Designing a minibinder against a Pseudomonas entomophila CesT family chaperone

The target is a CesT family chaperone from Pseudomonas entomophila, a kind of protein that escorts effectors to the type III secretion system. The site in question spans several beta strands, their adjoining loops and a helix.

Target sequence: MKSVFYSEVLRLHEHVGLSYEGSARDLDFAISVDGKFSVRLTECPTDYLVMSSVLSEVRADLALSLMRLNLVDEVASQYVFAVTSAGERLVIWRRMSEEDLKHHSLRDVFDEFADKCDAVLVGLNAPCC

Starting binder, 63 residues: SLRELMREYGLEGLSEEYVFESISRNPPVVDEGGIPPTSPEELARVVRENPELYKPVIERLRQ

A model of the two together, with the target as the first chain:
């Protein structure tokens, strides 16, 4: 049975000049952005896509500062800062439901997410001491 | 299990579903592929392996 996200995934690949050759179900793939980072999309069992990027090694104090931007009681951002289980790398991720994609194409969501990842990487590499 | 972890952290007055959903909204730890925990069992393991990172989230739930 095909994923409910399959058509959007095909259109995303076409938009970025690629051809999706993976499975039509249980989606799990990555797209490299300018050789700077990869954006991974994984289909979760509860009919959500998770879009994530494992960015760079980061000091624990900086990682904690960024994760405090994750607002628990307020609807402010769909992006979540996290660290990998080894605690060494910064991750940004978000979820998307089928309903979310009725209002925004996966292409547009991907472009916005990639811009966010790029902005974070620029901020991490900025000379600030 | 998550229920056992809740007992250890003083959260036994809350439902397992509520705790799972609350912690899962903004998990500070993901796997090496960048994917957050997807089951209560996986979440419990990740919390036990990373107590300092989950401490603020747990403390909030206890209030």
């Amino acid at each position: 049975m095909k994923s409910v996200f399959y058509s959007e995934v095909l259109r995303l690949h076409e938009h970025v000049g690629l051809s999706y050759e993976g499975s039509a179900r249980d989606l799990d793939f990555a797209i490299s952005v300018d050789g700077k980072f990869s954006v991974r999309l994984t289909e979760c069992p509860t009919d959500y896509l998770v879009m994530s990027s494992v960015l760079s090694e980061v000091r624990a104090d900086l990682a904690l500062s960024l994760m405090r931007l994750n607002l628990v009681d307020e609807v402010a951002s769909q992006y979540v800062f996290a660290v990998t289980s080894a605690g060494e790398r910064l991750v940004i991720w978000r979820r998307m439901s089928e309903e979310d994609l009725k209002h925004h194409s996966l292409r547009d969501v991907f472009d916005e997410f990639a811009d966010k990842c790029d902005a974070v990487l620029v901020g991490l590499n900025a000379p600030c001491c | 299990s998550l229920r056992e972890l809740m007992r250890e952290y003083g959260l036994e007055g809350l439902s397992e579903e509520y705790v799972f959903e609350s912690i899962s909204r903004n998990p500070p730890v993901v796997d090496e592929g960048g994917i957050p925990p997807t089951s209560p069992e996986e979440l419990a393991r990740v919390v036990r392996e990373n107590p300092e990172l989950y401490k603020p989230v747990i403390e909030r739930l206890r209030q």

All structures and outcomes here are predictions from a structural model, unverified by experiment. Every replacement is in the binder, and each mutant is built on and compared with the baseline, the best design so far. The first baseline is the starting design, which has no reliable placement on the target.

1. G33N adds a polar side chain at a loop glycine that has no defined partner. The mutant should bind about as well as the baseline. It has no settled binding mode either, and Gly33 stays.

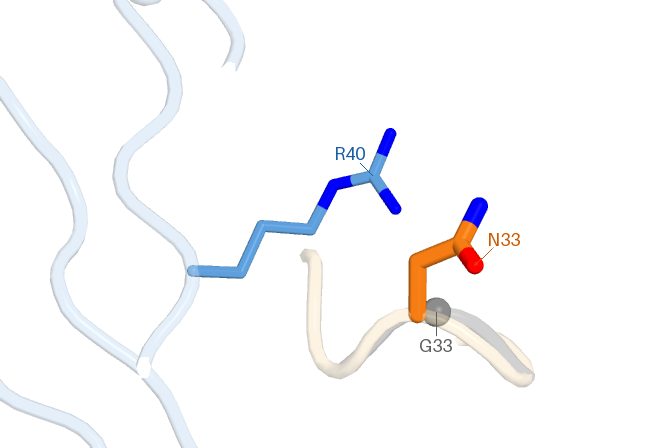
G33N near target Arg40, with the old side chain in gray, the new one in orange and target residues in blue. Each close-up shows one of several predicted models, with close polar atoms joined by dashes; the text counts only contacts that most of the models share.

2. N50H puts an imidazole in place of a loop amide, again without known contacts. Following N50H, the binder is expected to hold the target about as tightly as before. Its placement remains uncertain, and the replacement is dropped.

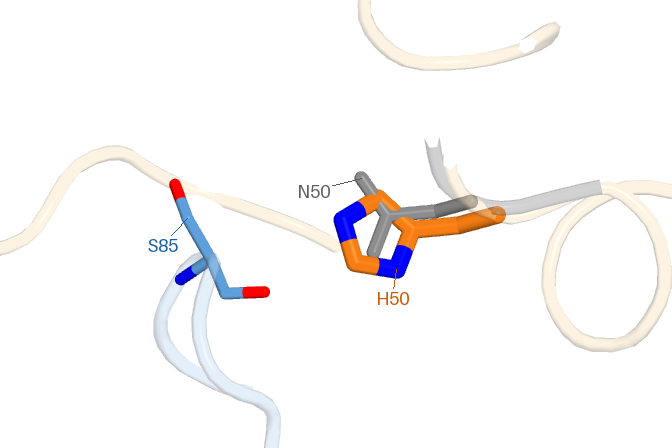
N50H beside target Ser85.

3. N26T replaces an asparagine in helix 2, also with no assignable partner. The prediction is essentially no difference in binding. Exchanging one short polar side chain for another does not define an interface, so Asn26 remains.

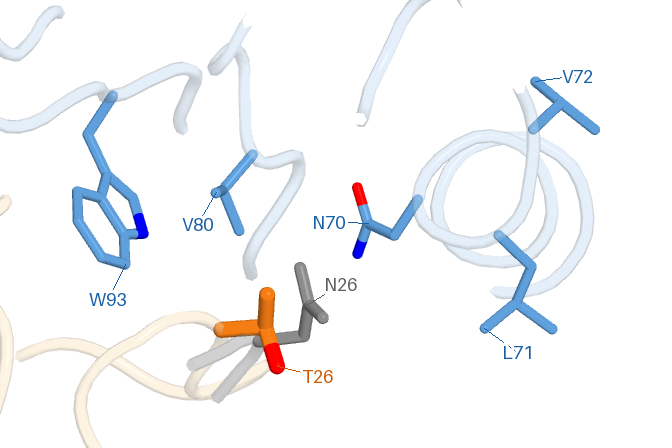
N26T with target Asn70, Leu71, Val72, Val80 and Trp93.

4. G34Y+P36M introduces larger side chains at loop positions that have no established contacts. This variant shows reduced binding in the model and is discarded. It has no dependable orientation, so contacts cannot explain the loss, and neither replacement can be singled out.

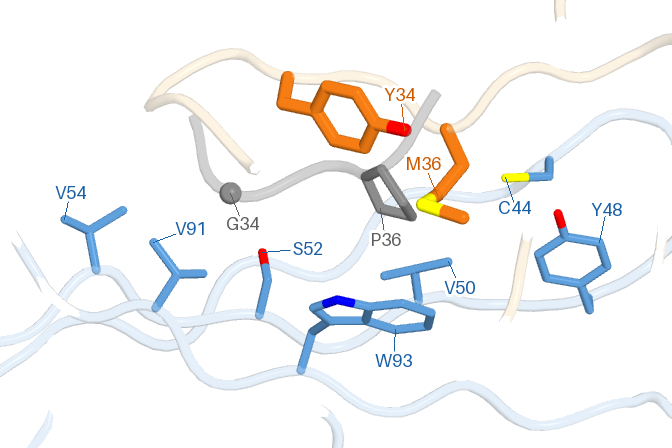
G34Y+P36M among target residues including Tyr48, Val50, Ser52 and Trp93.

5. N26R+P27V alters the junction of helix 2 and the following loop, where neither residue has a defined partner. The pair is predicted to improve binding and becomes the baseline. The binder now has a definite placement. Arg26 hydrogen bonds to the backbone of target Asn70, Ser77 and Tyr79 and lies against target Glu74 and Val80, while the backbone of Val27 bonds to target Trp93. Arginine's long reach suits a cluster of backbone carbonyls, and removing proline frees an amide and relaxes the chain. Either or both may be responsible.

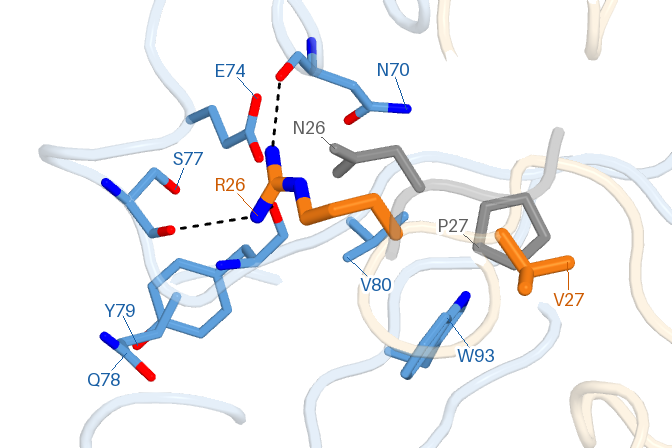
N26R+P27V with target residues including Asn70, Ser77, Tyr79 and Trp93.

6. V30E+E32D changes the same loop. Val30 rests against target Ala82, Thr84 and Val91 and pairs its backbone with target Val83 and Ser85. Glu32 touches target Ala86 and bonds to the backbone there and at target Gly87. There is reason to expect much weaker binding, and the pair is rejected. The binder loses its defined placement. Burying a carboxylate in a largely apolar patch is probably costly, and the shorter aspartate may not reach the target backbone, but the effects cannot be separated.

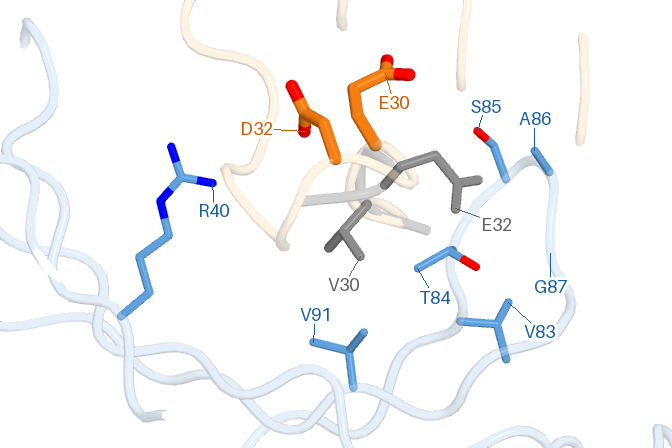
V30E+E32D overlaid on the baseline complex, with target residues including Val83, Ser85, Ala86 and Val91.

7. Y54F removes the hydroxyl from a helix 4 tyrosine that makes no persistent contact with the target. The mutant should bind far more tightly, and it becomes the baseline. Phe54 also stays clear of the target, although binder Phe20 now meets target Thr46. That hardly explains so large a gain; perhaps the more hydrophobic ring packs better within the binder and steadies its binding surface.

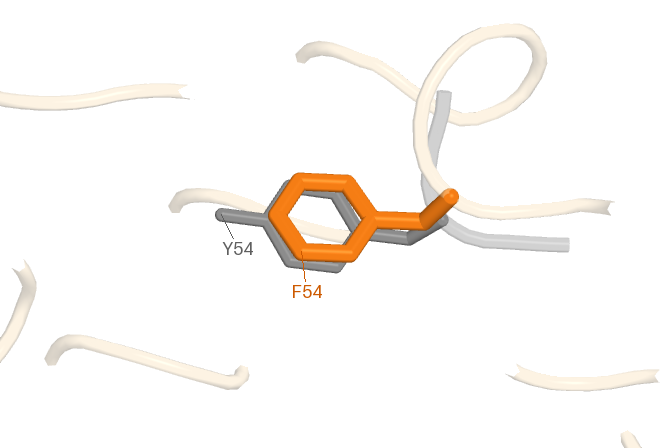
Y54F, with no target residue close enough to be drawn.

8. N50H recurs on this baseline, where Asn50 has no lasting target contact. Following the replacement, predicted affinity stays about the same. His50 reaches target Ser85, and binder Arg25 forms a salt bridge with target Glu74, but these additions apparently contribute little. Asn50 is retained.

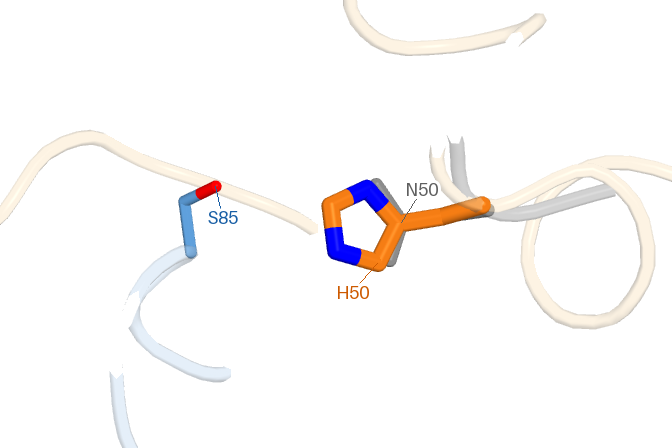
N50H next to target Ser85.

9. V27A trims a residue that bonds to target Trp93 through its backbone. The computed result is a gain in binding, and Ala27 joins the baseline. The backbone bond persists, and binder Val30 moves from target Thr84 to Trp93. Binder Ser24 loses a hydrogen bond to target Arg95, and binder Glu32 no longer lies against target Ala86. A smaller side chain plausibly lets the loop seat itself better against the tryptophan.

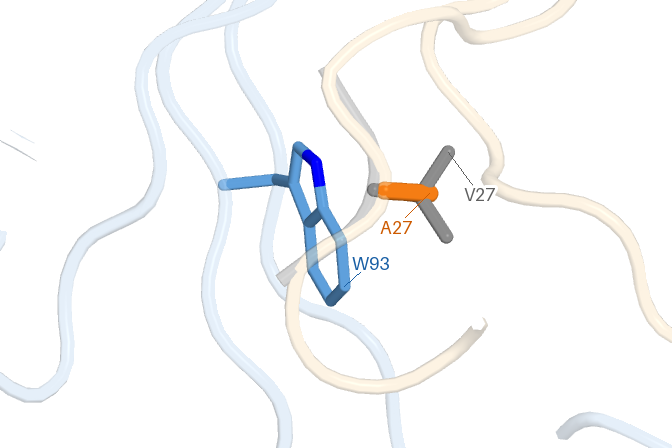
V27A beside target Trp93.

10. G33A adds a methyl group to a glycine whose backbone bonds to target Arg40. The variant shows about the same binding in the model. Ala33 only grazes target Arg40, Ser52 and Val54, and both the hydrogen bond and binder Ile35's contact with that arginine disappear. These interactions seem dispensable, but without a gain Gly33 stays.

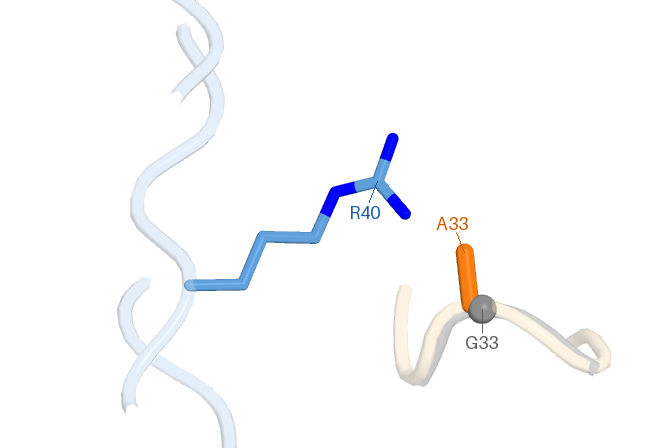
G33A beside target Arg40.

11. F20M+S24D changes helix 2, where Phe20 leans on target Thr46 and Ser24 brushes target Trp93 and Arg95. The pair is predicted to weaken binding greatly and is dropped. Asp24 forms a salt bridge with target Arg95, but Met20 makes no steady contact. Binder Thr38 also leaves target Cys44 and Pro45, and binder Arg60 loses its bond to the backbone of target Leu71. Such scattered losses suggest that the binder shifts as a whole, though either replacement could be the cause.

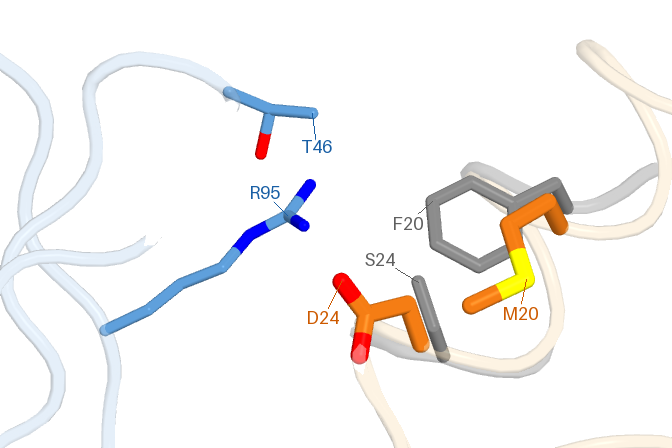
F20M+S24D with target Thr46 and Arg95.

12. V30M lengthens the side chain that sits against target Ala82, Val91 and Trp93. There is reason to expect weaker binding, so Val30 stays. Methionine keeps the same partners, including the backbone pairing with target Val83 and Ser85, so the contacts do not explain the loss. Compact, beta-branched valine probably suits this patch and the extended backbone better.

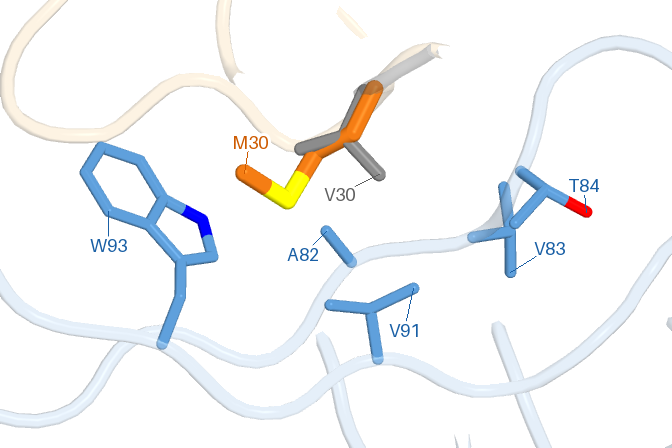
V30M with target Ala82, Val83, Thr84, Val91 and Trp93.

13. E21R reverses the charge of a helix 2 glutamate that forms a salt bridge with target Arg95. The mutant should bind less tightly and is not kept. Arg21 finds no steady partner, binder Phe20 leaves target Thr46, and binder Thr38 leaves target Pro45. The likely cause is that an attraction gives way to repulsion between arginines.

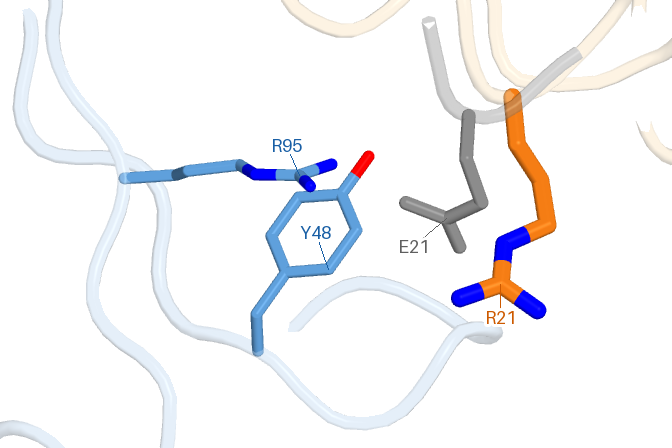
E21R with target Tyr48 and Arg95.

14. T38L enlarges a loop residue that touches target Cys44 and Pro45. Following T38L, the binder is expected to bind about as tightly as the baseline. Leu38 keeps only the cysteine contact, binder Phe20 loses target Thr46, and binder Arg60 gains packing against target Glu74. These small changes may cancel, and Thr38 remains.

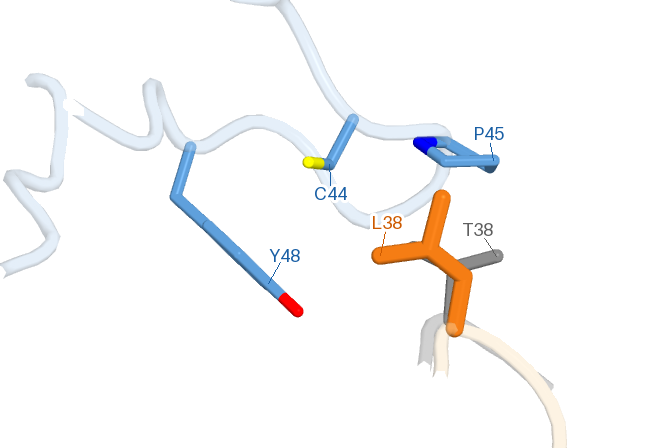
T38L with target Cys44, Pro45 and Tyr48.

15. R26N+A27L restores the original asparagine and enlarges its neighbor. In the baseline, Arg26 bonds to the backbone of target Asn70 and Tyr79 and lies on target Val80, while Ala27 bonds to target Trp93. The prediction is a large loss of binding, and the pair is rejected. Asn26 merely skims target Asn70 and Val80, whereas Leu27 keeps the backbone bond. Binder Leu53 gains target Leu64, and binder Phe20 loses target Thr46. Asparagine is probably too short to stand in for arginine, but leucine's bulk may also contribute.

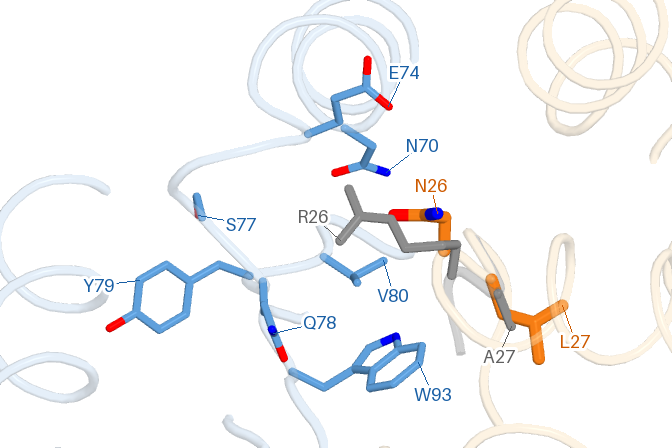
R26N+A27L with target residues including Asn70, Tyr79, Val80 and Trp93.

16. R25K keeps the positive charge at a helix 2 position that forms a salt bridge with target Glu74. The variant shows essentially unchanged binding in the model. Lys25 lies against target Arg95 instead, which suggests that the bridge matters little. Arg25 stays.

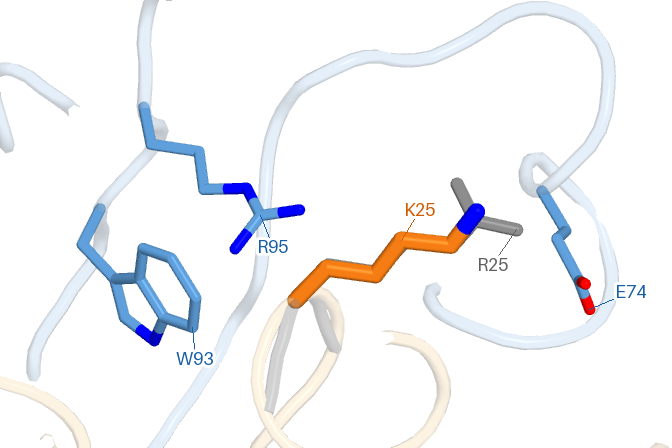
R25K with target Glu74, Trp93 and Arg95.

17. A27S adds a hydroxyl to the alanine whose backbone bonds to target Trp93. It has no appreciable effect on predicted binding, and Ala27 is retained. The bond survives, and binder Val30 regains target Thr84. With serine matching alanine and valine doing worse, small size seems to matter more here than polarity.

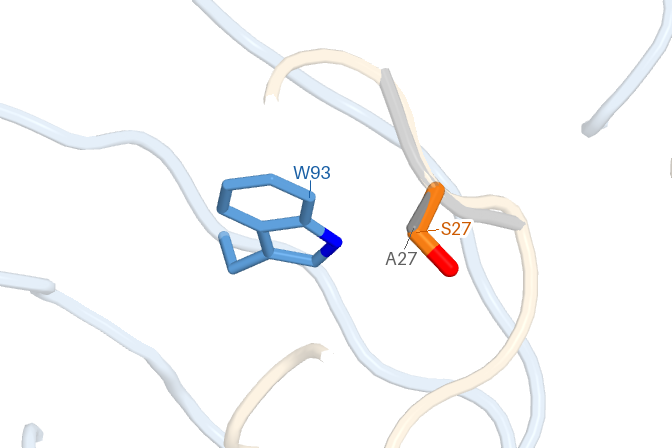
A27S beside target Trp93.

The best design is mutant 9, which differs from the start by N26R+P27A+Y54F. It has a well-defined modelled interface and is predicted to bind far better than the starting design.

Final binder: SLRELMREYGLEGLSEEYVFESISRRAPVVDEGGIPPTSPEELARVVRENPELFKPVIERLRQ

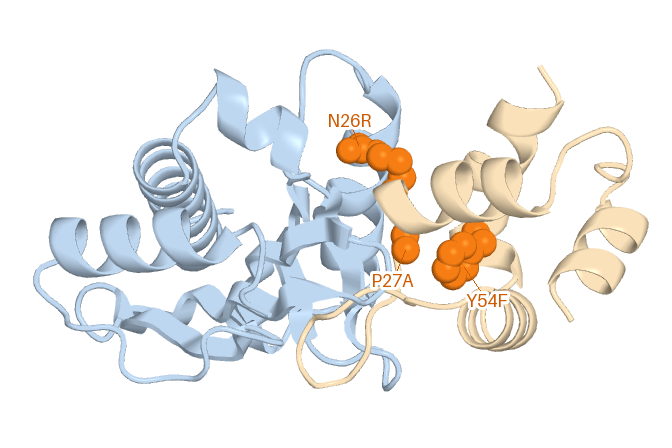
The final complex, with the target in pale blue, the binder in pale orange and the side chains that differ from the start as orange spheres.

For this target, the predictions favor an extended binder loop that pairs its backbone with target Val83 and Ser85 and places a compact hydrophobic residue, Val30, against target Ala82, Val91 and Trp93. Just before it, they favor Arg26 reaching the backbone of target Asn70 and Tyr79, followed by alanine or serine at position 27, although arginine's contribution is never isolated. They also favor an acidic residue at binder position 21 opposite target Arg95, and phenylalanine over tyrosine at 54, away from the interface.

In the model, binder Glu32 and Pro36 extend the loop's contacts, while binder Leu53, Pro56 and Arg60 cover target Met67, Leu71 and Glu74, but none is tested alone. Binder positions 25, 33, 38 and 50 tolerate the single replacements tried.

The predictions argue against a positive charge at 21, bulk at 27 and a longer side chain at 30, and against the combinations V30E+E32D, F20M+S24D, R26N+A27L and, on the starting design, G34Y+P36M. A new contact, even a salt bridge, is not enough by itself to improve predicted binding.